How does a binder grip a patch of greasy side chains set among polar groups? This site on pseudoazurin from Gammaproteobacteria mixes methionine, proline and leucine with amides, charged residues and exposed loop backbone. Covering the nonpolar parts is favorable, but any polar group that loses its water needs a new partner.

Target sequence: MSSISLRGALLALVMASTSALAADHEVKMLNQGKDGMMTFEPAFLNVAVGDTVTFLPTDMAHNSRSVLSPADGDSWNGSMGEKVSVTLNKEGVYLYQCDPHLPLGMVGVIQVGQAGNLEDAKKHAQGMSERIAVNKERLSQYLDLIK

Starting binder, a three-helix protein of 91 residues: GLSKKQKKRKKKLKKKIKKQEKKYLKMVKKFIDGELSRKEFLEHFKEIVKERKELVEEYEDDKPPLGLEAAENDREAYKNVLKELEEEENQ

Co-folded model of the target and the binder:
Amino acid sequence: MSSISLRGALLALVMASTSALAADHEVKMLNQGKDGMMTFEPAFLNVAVGDTVTFLPTDMAHNSRSVLSPADGDSWNGSMGEKVSVTLNKEGVYLYQCDPHLPLGMVGVIQVGQAGNLEDAKKHAQGMSERIAVNKERLSQYLDLIK
Amino acid sequence: GLSKKQKKRKKKLKKKIKKQEKKYLKMVKKFIDGELSRKEFLEHFKEIVKERKELVEEYEDDKPPLGLEAAENDREAYKNVLKELEEEENQ
Repeated sequence: MSSISLRGALLALVMASTSALAADHEVKMLNQGKDGMMTFEPAFLNVAVGDTVTFLPTDMAHNSRSVLSPADGDSWNGSMGEKVSVTLNKEGVYLYQCDPHLPLGMVGVIQVGQAGNLEDAKKHAQGMSERIAVNKERLSQYLDLIK
Repeated sequence: GLSKKQKKRKKKLKKKIKKQEKKYLKMVKKFIDGELSRKEFLEHFKEIVKERKELVEEYEDDKPPLGLEAAENDREAYKNVLKELEEEENQ
């Protein structure tokens, strides 16, 4: 009697796909945080595709505006003192800032899945650094957290 | 509740803070547009920070809250900026 066919075992090999439930993440906009003055907290997030990030006007003198996204990636432009949420459906690195406080280094980084556009993000960050007068090292430090 | 005197002081403070914010935003626009060097921006910013610190200190003695929590947070942030600028200039 022949043994059971290995084709049946190979055809039963199912790539396990993990369904991650979409998560909500909060980022506080602060006059004074752990990293010093004029900060997003946390200023670096690593999130999954489909997650939502909400910027909270914990201190009212701030906004959040995306300034770099991966190709076809989401963008956002919050008004001053406004809560703003974005659901991130494209993998990559996103850079954002508080517009009036860019010169003070109020910036942040979101990684969504694989950071395929990291080199583009680093290039964009070099341009942003020309418009940062205080806390110039923040943006590169946050980008260094990307794995 | 705020007294009549305290409401008048709150309104005056709020007007002064709003004027300083306009001054700051004009400076930011000039810096972003390349009309100010980093050194020029920092000198103007140090002046704004000193003015904000003095303004908040002038009104700090009002014991009932005047709705100044944002101004106090701004003062602490700007105080830290002065410290950072002094450290940077010494390098």

All structures and binding effects here are computed, and none is measured. Each variant is built from the best design so far, called the reference, and compared with it. Replacements are always in the binder, and the residues they touch are the target's.

In the starting binder, Phe31 rests against target Pro103, Arg131, Ile132 and Ala133, Arg38 hydrogen-bonds to the Ala133 backbone, and Asp74 hydrogen-bonds to Asn31. Is it true that Phe31 to Glu, Arg38 to Ile and Asp74 to Thr together favor binding?

No, they are predicted to disfavor it greatly, and no reliable bound arrangement emerges. A charge in place of a well-packed ring is probably costly, though the three effects cannot be separated.

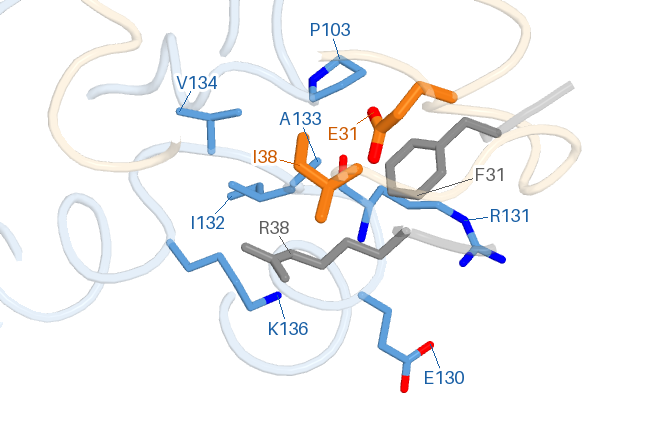
Phe31 to Glu and Arg38 to Ile are overlaid on the earlier pose near target Pro103, Arg131 and Ala133, with old side chains gray, new ones orange and target residues blue. The close-ups each come from a single predicted structure, whose polar contacts are dashed; only those that persist from model to model count as bonds in the text.

Asn73, in the binder's third helix, only grazes target Asn31. Does Asn73 to Arg weaken the interaction?

No, the predicted interaction is essentially unaffected, and the reference stays. The arginine forms a salt bridge with target Asp59, which may only repay the cost of taking both charges partly out of water.

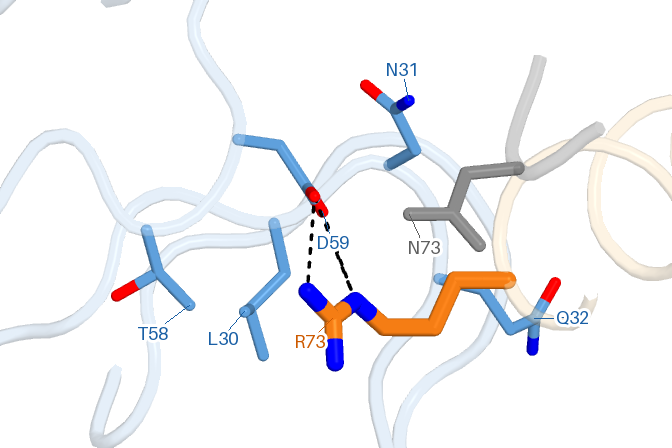
Asn73 to Arg is shown with target Asn31, Gln32 and Asp59.

Arg38 lies against target Ala133 and Lys136, its second-helix neighbor Leu42 brushes Ala133 and Val134, and Asn73 skims Asn31. Do Arg38 to Phe, Leu42 to Ile and Asn73 to Leu make a stronger binder?

No, the variant is predicted to be far weaker and cannot be placed on the target with confidence. One plausible cause is that phenylalanine cannot supply arginine's hydrogen bond.

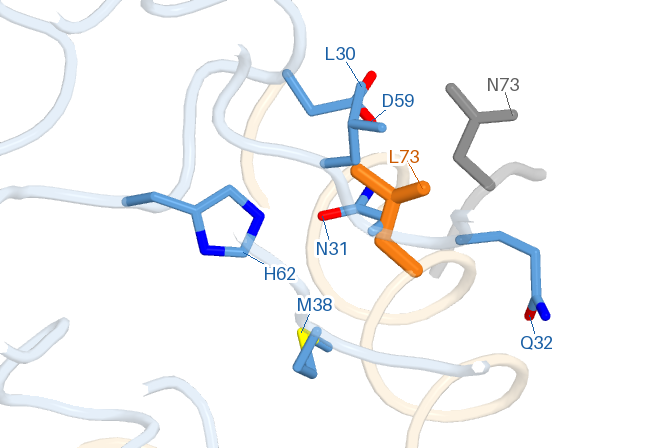
Asn73 to Leu is overlaid on the earlier pose near target Asn31, Met38 and Asp59.

Ile17 has no lasting target contact, Phe31 sits against Pro103 and the stretch from Arg131 to Ala133, and Asn80 hydrogen-bonds to Gln32. With Ile17 to Phe, Phe31 to Leu and Asn80 to Glu, does the binder hold on more tightly?

Seemingly not; its modelled grip loosens sharply, leaving its position uncertain. Leucine may fill the ring's space poorly, but either other replacement could contribute.

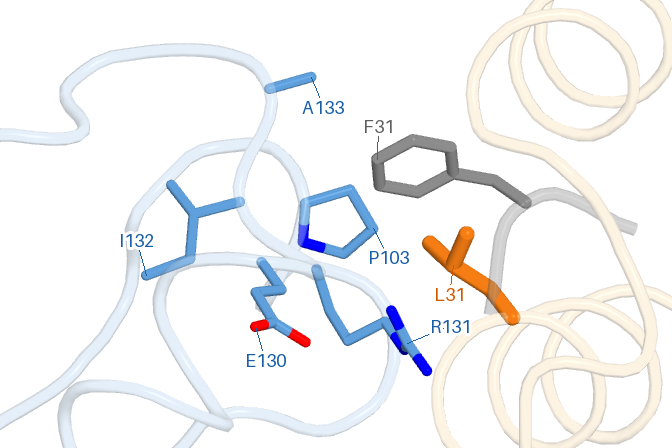
Phe31 to Leu is shown among target Pro103, Arg131, Ile132 and Ala133.

Would Arg38 to Gln alone, at the position that touches target Lys136 and bonds to the Ala133 backbone, hurt how the binder sticks?

Yes, it is predicted to hurt badly, and no dependable complex results. Glutamine can donate hydrogen bonds but is shorter and neutral, which suggests that arginine's reach or charge matters. That also fits the variants carrying isoleucine or phenylalanine here.

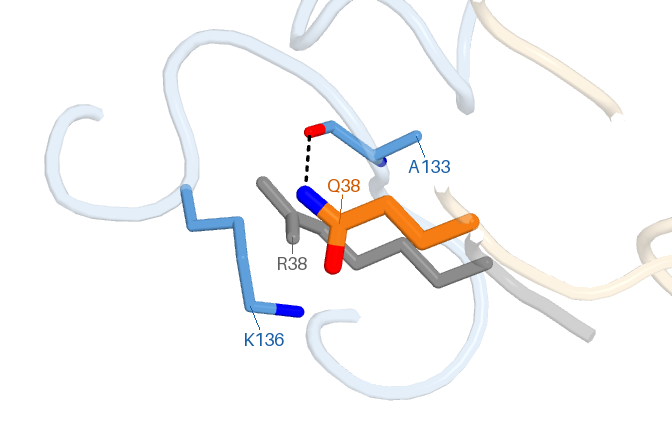
Arg38 to Gln appears beside target Ala133 and Lys136.

Ile32, in the first helix, meets target Arg131 through packing and a backbone hydrogen bond. Lys63, in a loop, has no regular target partner, and Asp74 bonds to Asn31. Do Ile32 to Phe, Lys63 to Ala and Asp74 to Glu enhance binding?

Yes, predicted binding improves, and all three enter the reference. Phe32 covers target Leu102 and Pro103 as well as Arg131, Ala63 stays uninvolved, and Glu74 makes only glancing contacts. Elsewhere, binder Tyr78 gains a hydrogen bond to target His101, and binder Val81 reaches target Val134. The ring's wider nonpolar coverage is a likely contributor, though this variant does not isolate it.

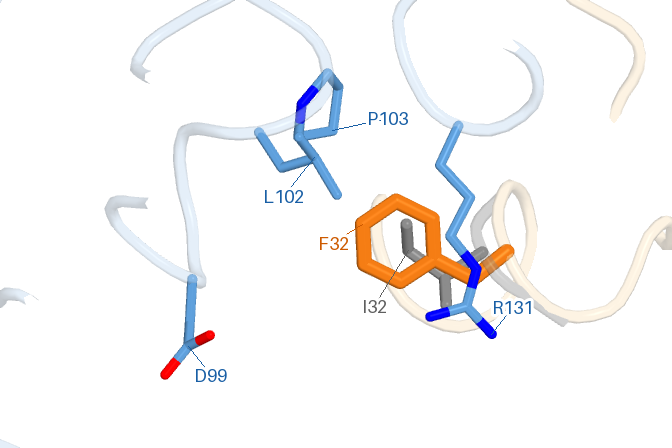
Ile32 to Phe is shown with target Leu102, Pro103 and Arg131.

Phe32 now spans target Leu102, Pro103 and Arg131. True or false: relative to the reference, Phe32 to Met favors binding?

False; it is predicted to disfavor binding. Methionine keeps only Arg131, and binder Tyr24 and Tyr78 lose contacts too, although binder Phe41 gains target Leu104. A flexible chain apparently covers the leucine and proline less well than a flat ring.

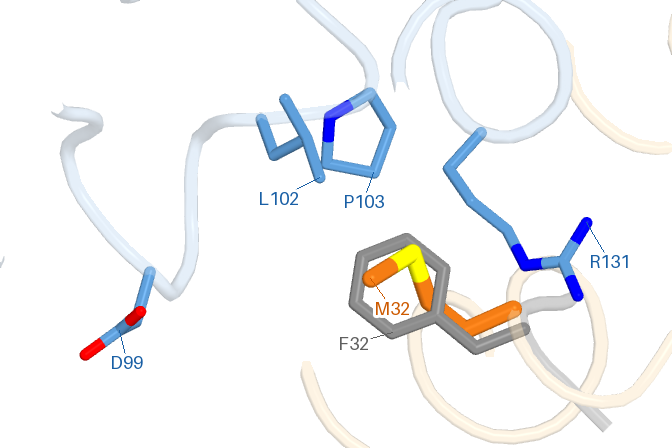
Phe32 to Met appears near target Leu102, Pro103 and Arg131.

Glu74 lies just within reach of target Asn31, Met38 and Ala61. Does Glu74 to Met weaken the interaction?

No, computed binding is about the same, and the glutamate stays. Methionine finds no lasting partner, binder Ala77 leaves target Asn31, and binder Tyr78 loses target Met38 and His101. Those losses alone therefore seem insufficient to weaken a design.

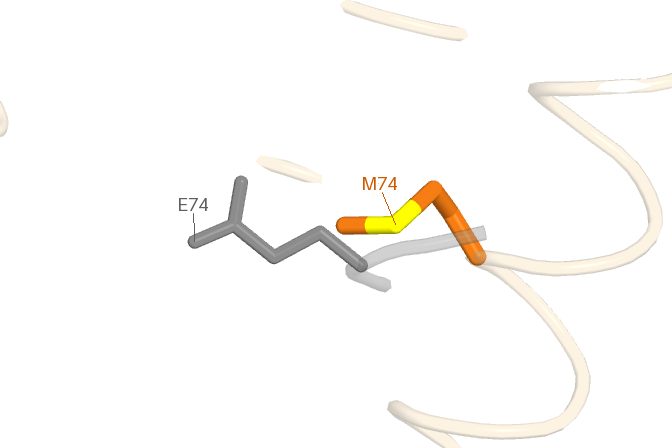
Glu74 to Met is shown with the old binder overlaid on the new pose.

Asn80, in the third helix, hydrogen-bonds to target Gln32. Is the Asn80 to Gly variant a stronger binder?

Yes, it is predicted to be stronger and becomes the reference. Glycine merely brushes target Met37, but one turn along, binder Glu84 gains hydrogen bonds to the target's Met37 backbone and Asn135, plus a salt bridge with Arg138. Removing the side chain may let the helix settle where this polar network can form, outweighing glycine's usual cost to a helix.

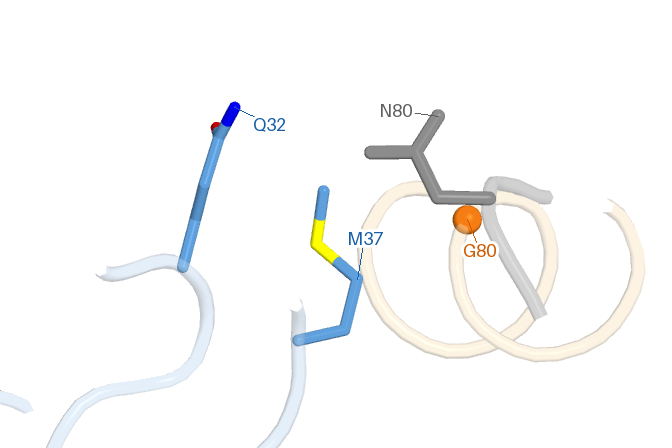
Asn80 to Gly is shown beside target Gln32 and Met37.

Val81 nestles among target Met37, Leu104 and Val134. Does the Val81 to Ile variant hold on more tightly?

Seemingly not; its predicted grip loosens. Isoleucine keeps Met37 but trades Leu104 and Val134 for Asn31 and a backbone hydrogen bond to Gln32, while binder Tyr78 loses contacts, including target Leu104. The extra carbon probably nudges the helix off its nonpolar seat.

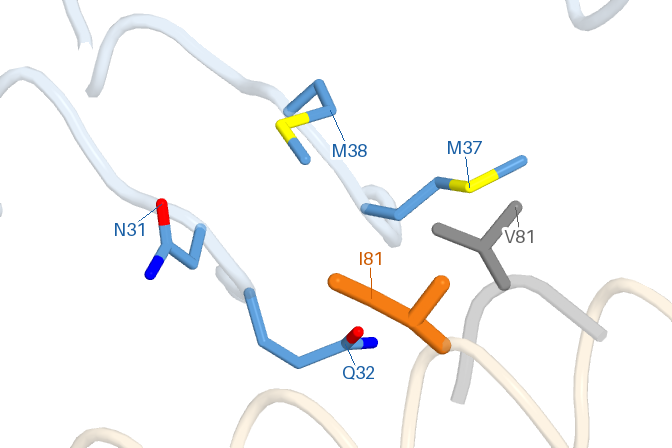
Val81 to Ile appears near target Asn31, Gln32 and Met37, with the old binder overlaid on the new pose.

Would Phe32 to Trp, replacing the ring that lies on target Leu102, Pro103 and Arg131, hurt binding?

Yes, the predicted harm is large. Tryptophan keeps those partners and adds a hydrogen bond to the Arg131 backbone, so its own contacts do not explain the result. Binder Glu84 does lose its salt bridge to target Arg138, perhaps because the larger ring disturbs the fit farther away.

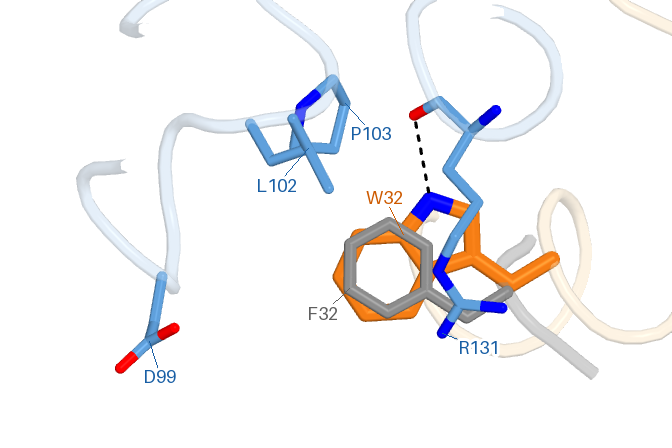
Phe32 to Trp is drawn with target Leu102, Pro103 and Arg131.

Phe45, in the second helix, leans on target Leu104. Does Phe45 to Tyr enhance binding?

No, it greatly reduces predicted binding. The ring still meets Leu104 and binder Glu88 gains target Val134, while binder Ala77 and Tyr78 lose contacts. These shifts explain little, but the added hydroxyl may be costly to bury in nonpolar surroundings.

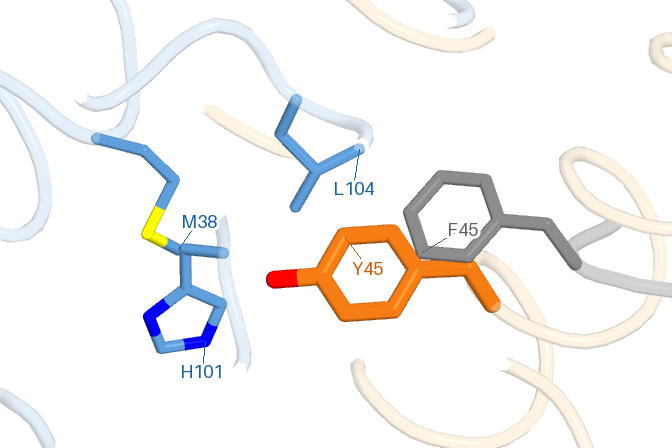
Phe45 to Tyr is shown among target Met38, His101 and Leu104.

Phe41 covers target Pro103 and Ala133, Glu84 links Met37, Asn135 and Arg138, and Leu85 grazes Val134. Is it true that Phe41 to Val, Glu84 to Ala and Leu85 to Lys favor binding?

No, they are predicted to disfavor it strongly, with no trustworthy placement on the target. Losing both an aromatic contact and a polar network is a likely cause, though each replacement's share is unknown.

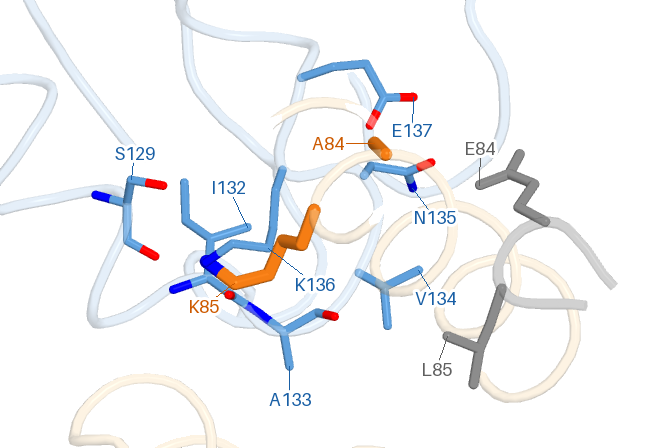
Glu84 to Ala and Leu85 to Lys are overlaid on the earlier pose near target Val134, Asn135 and Lys136.

Lys30 has no stable target contact, Phe45 meets Leu104, and Val81 touches Met37, Leu104 and Val134. Do Lys30 to Gln, Phe45 to Tyr and Val81 to Ile weaken the interaction?

Yes, the modelled interaction weakens. Gln30 remains uninvolved, Tyr45 keeps Leu104, and Ile81 retains only Met37, again suggesting a poor fit. The penalty is smaller than for Tyr45 alone, so the effects do not simply add.

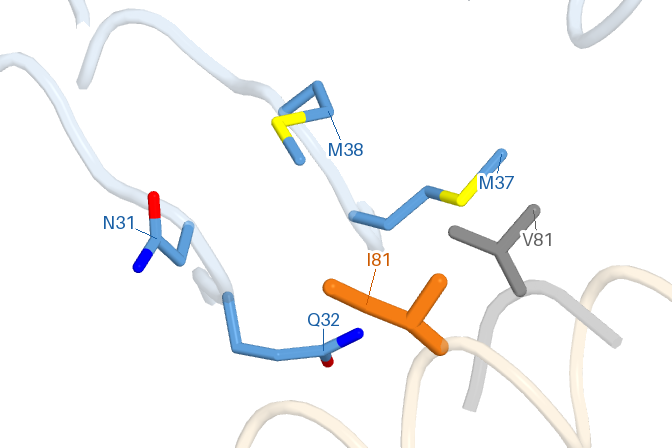
Val81 to Ile is drawn near target Met37 and Met38, with the old binder overlaid on the new pose.

Leu25 rests on target Pro100, Lys30 lacks a target partner, and Gly80 skims Met37. Do Leu25 to Val, Lys30 to Gln and Gly80 to Asn give a stronger binder?

No, it is predicted to be much weaker. Val25 and Gln30 make no lasting contact, Asn80 returns to target Gln32, and binder Tyr78 loses target Met38, His101 and Leu104. Undoing the glycine probably accounts for part of this, and valine may be too short to reach the proline.

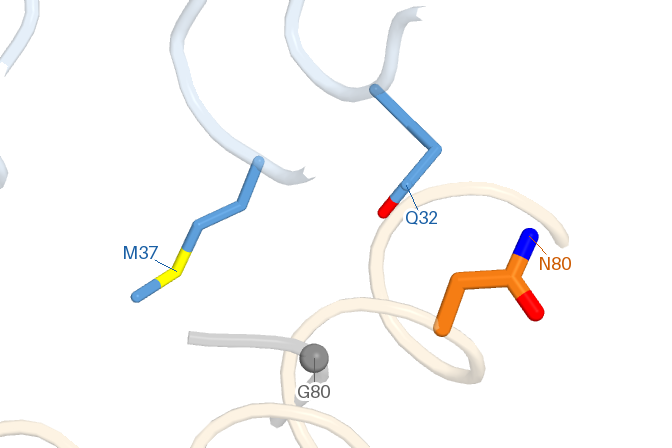
Gly80 to Asn appears beside target Gln32 and Met37.

Phe45 touches target Leu104, Glu74 brushes Asn31 and His101, and Glu84 bonds to Met37, Asn135 and Arg138. With Phe45 to Tyr, Glu74 to Asp and Glu84 to Gln, does the binder hold on more tightly?

Seemingly not; its computed grip loosens. Tyr45 touches Met37 and Leu104, and Asp74 has no steady partner. Neutral Gln84 still lies on Met37 and bonds to Asn135, but lacks the salt bridge and the backbone hydrogen bond. Both the lost charge and the added hydroxyl could contribute.

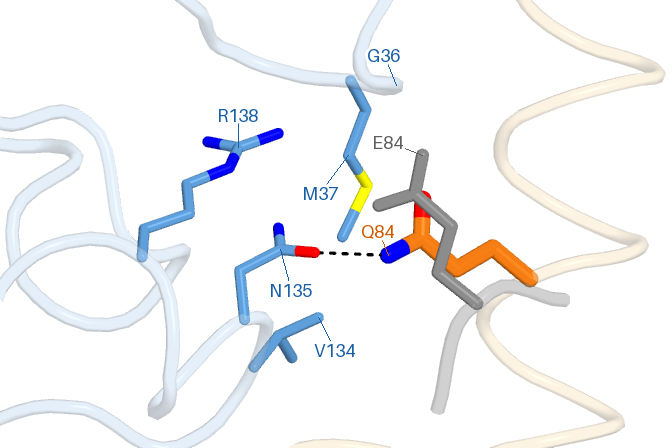
Glu84 to Gln is shown with target Met37, Asn135 and Arg138.

Leu25 and Val28 rest on target Pro100 and Pro103 respectively, while Tyr78 touches Met38 and Leu104 and hydrogen-bonds to His101. Would Leu25 to Thr, Val28 to Leu and Tyr78 to Ser hurt how the binder sticks?

Yes, they are expected to hurt severely. Leu28 reaches both prolines, but Thr25 and Ser78 fall out of contact. The binder shifts, its Phe31 leaving target Arg131 and Ile132 and its Val81 leaving target Leu104. Shrinking two side chains while enlarging another probably upsets the fit.

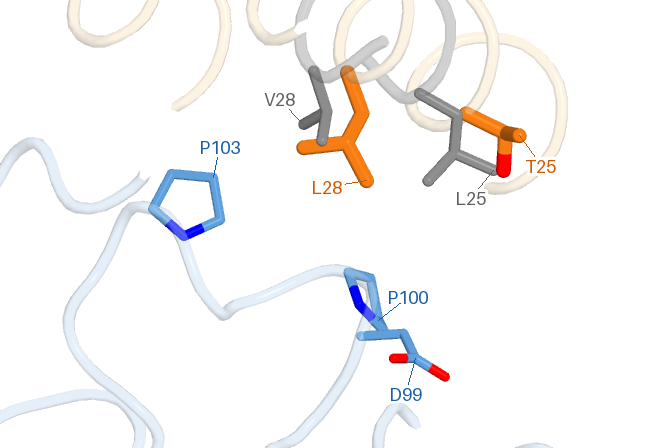
Val28 to Leu and Leu25 to Thr are shown near target Asp99, Pro100 and Pro103.

Which design comes out best? It carries Ile32 to Phe, Lys63 to Ala, Asp74 to Glu and Asn80 to Gly. It is predicted to bind far better than the start, with a confidently modelled interface.

Final sequence: GLSKKQKKRKKKLKKKIKKQEKKYLKMVKKFFDGELSRKEFLEHFKEIVKERKELVEEYEDDAPPLGLEAAENEREAYKGVLKELEEEENQ

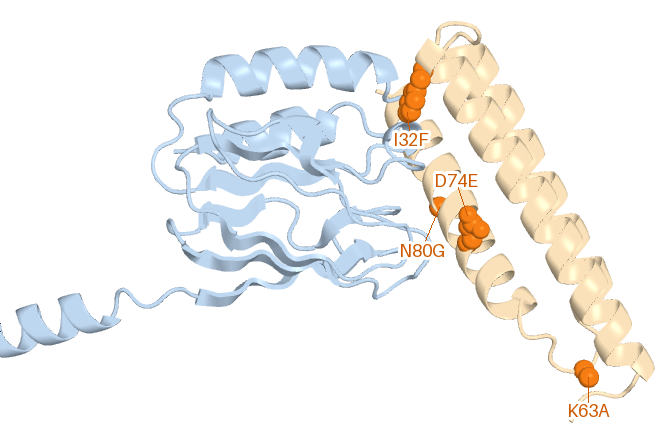
The final complex has the target in pale blue and the binder in pale orange, with side chains that differ from the start as orange spheres.

What does this target want from a binder? The predictions favor closely fitted nonpolar cover over target Pro100 to Leu104, supplied by binder Tyr24, Leu25, Val28, Phe31, Phe32, Phe41, Phe45, Tyr78 and Val81, with both tyrosines adding hydrogen bonds. Single replacements support phenylalanine at binder positions 32 and 45 and valine at 81. The case for the others rests on modelled contacts and combined replacements.

Around that cover, the predictions favor binder Arg38 reaching the target's Ala133 backbone, glycine at binder position 80, and binder Glu84 pairing with target Met37, Asn135 and Arg138. Binder positions 73 and 74 appear more tolerant. The predictions argue against shorter, neutral side chains at 38, methionine or tryptophan at 32, a hydroxyl at 45 and extra bulk at 81, even where the replacement offers a new hydrogen bond.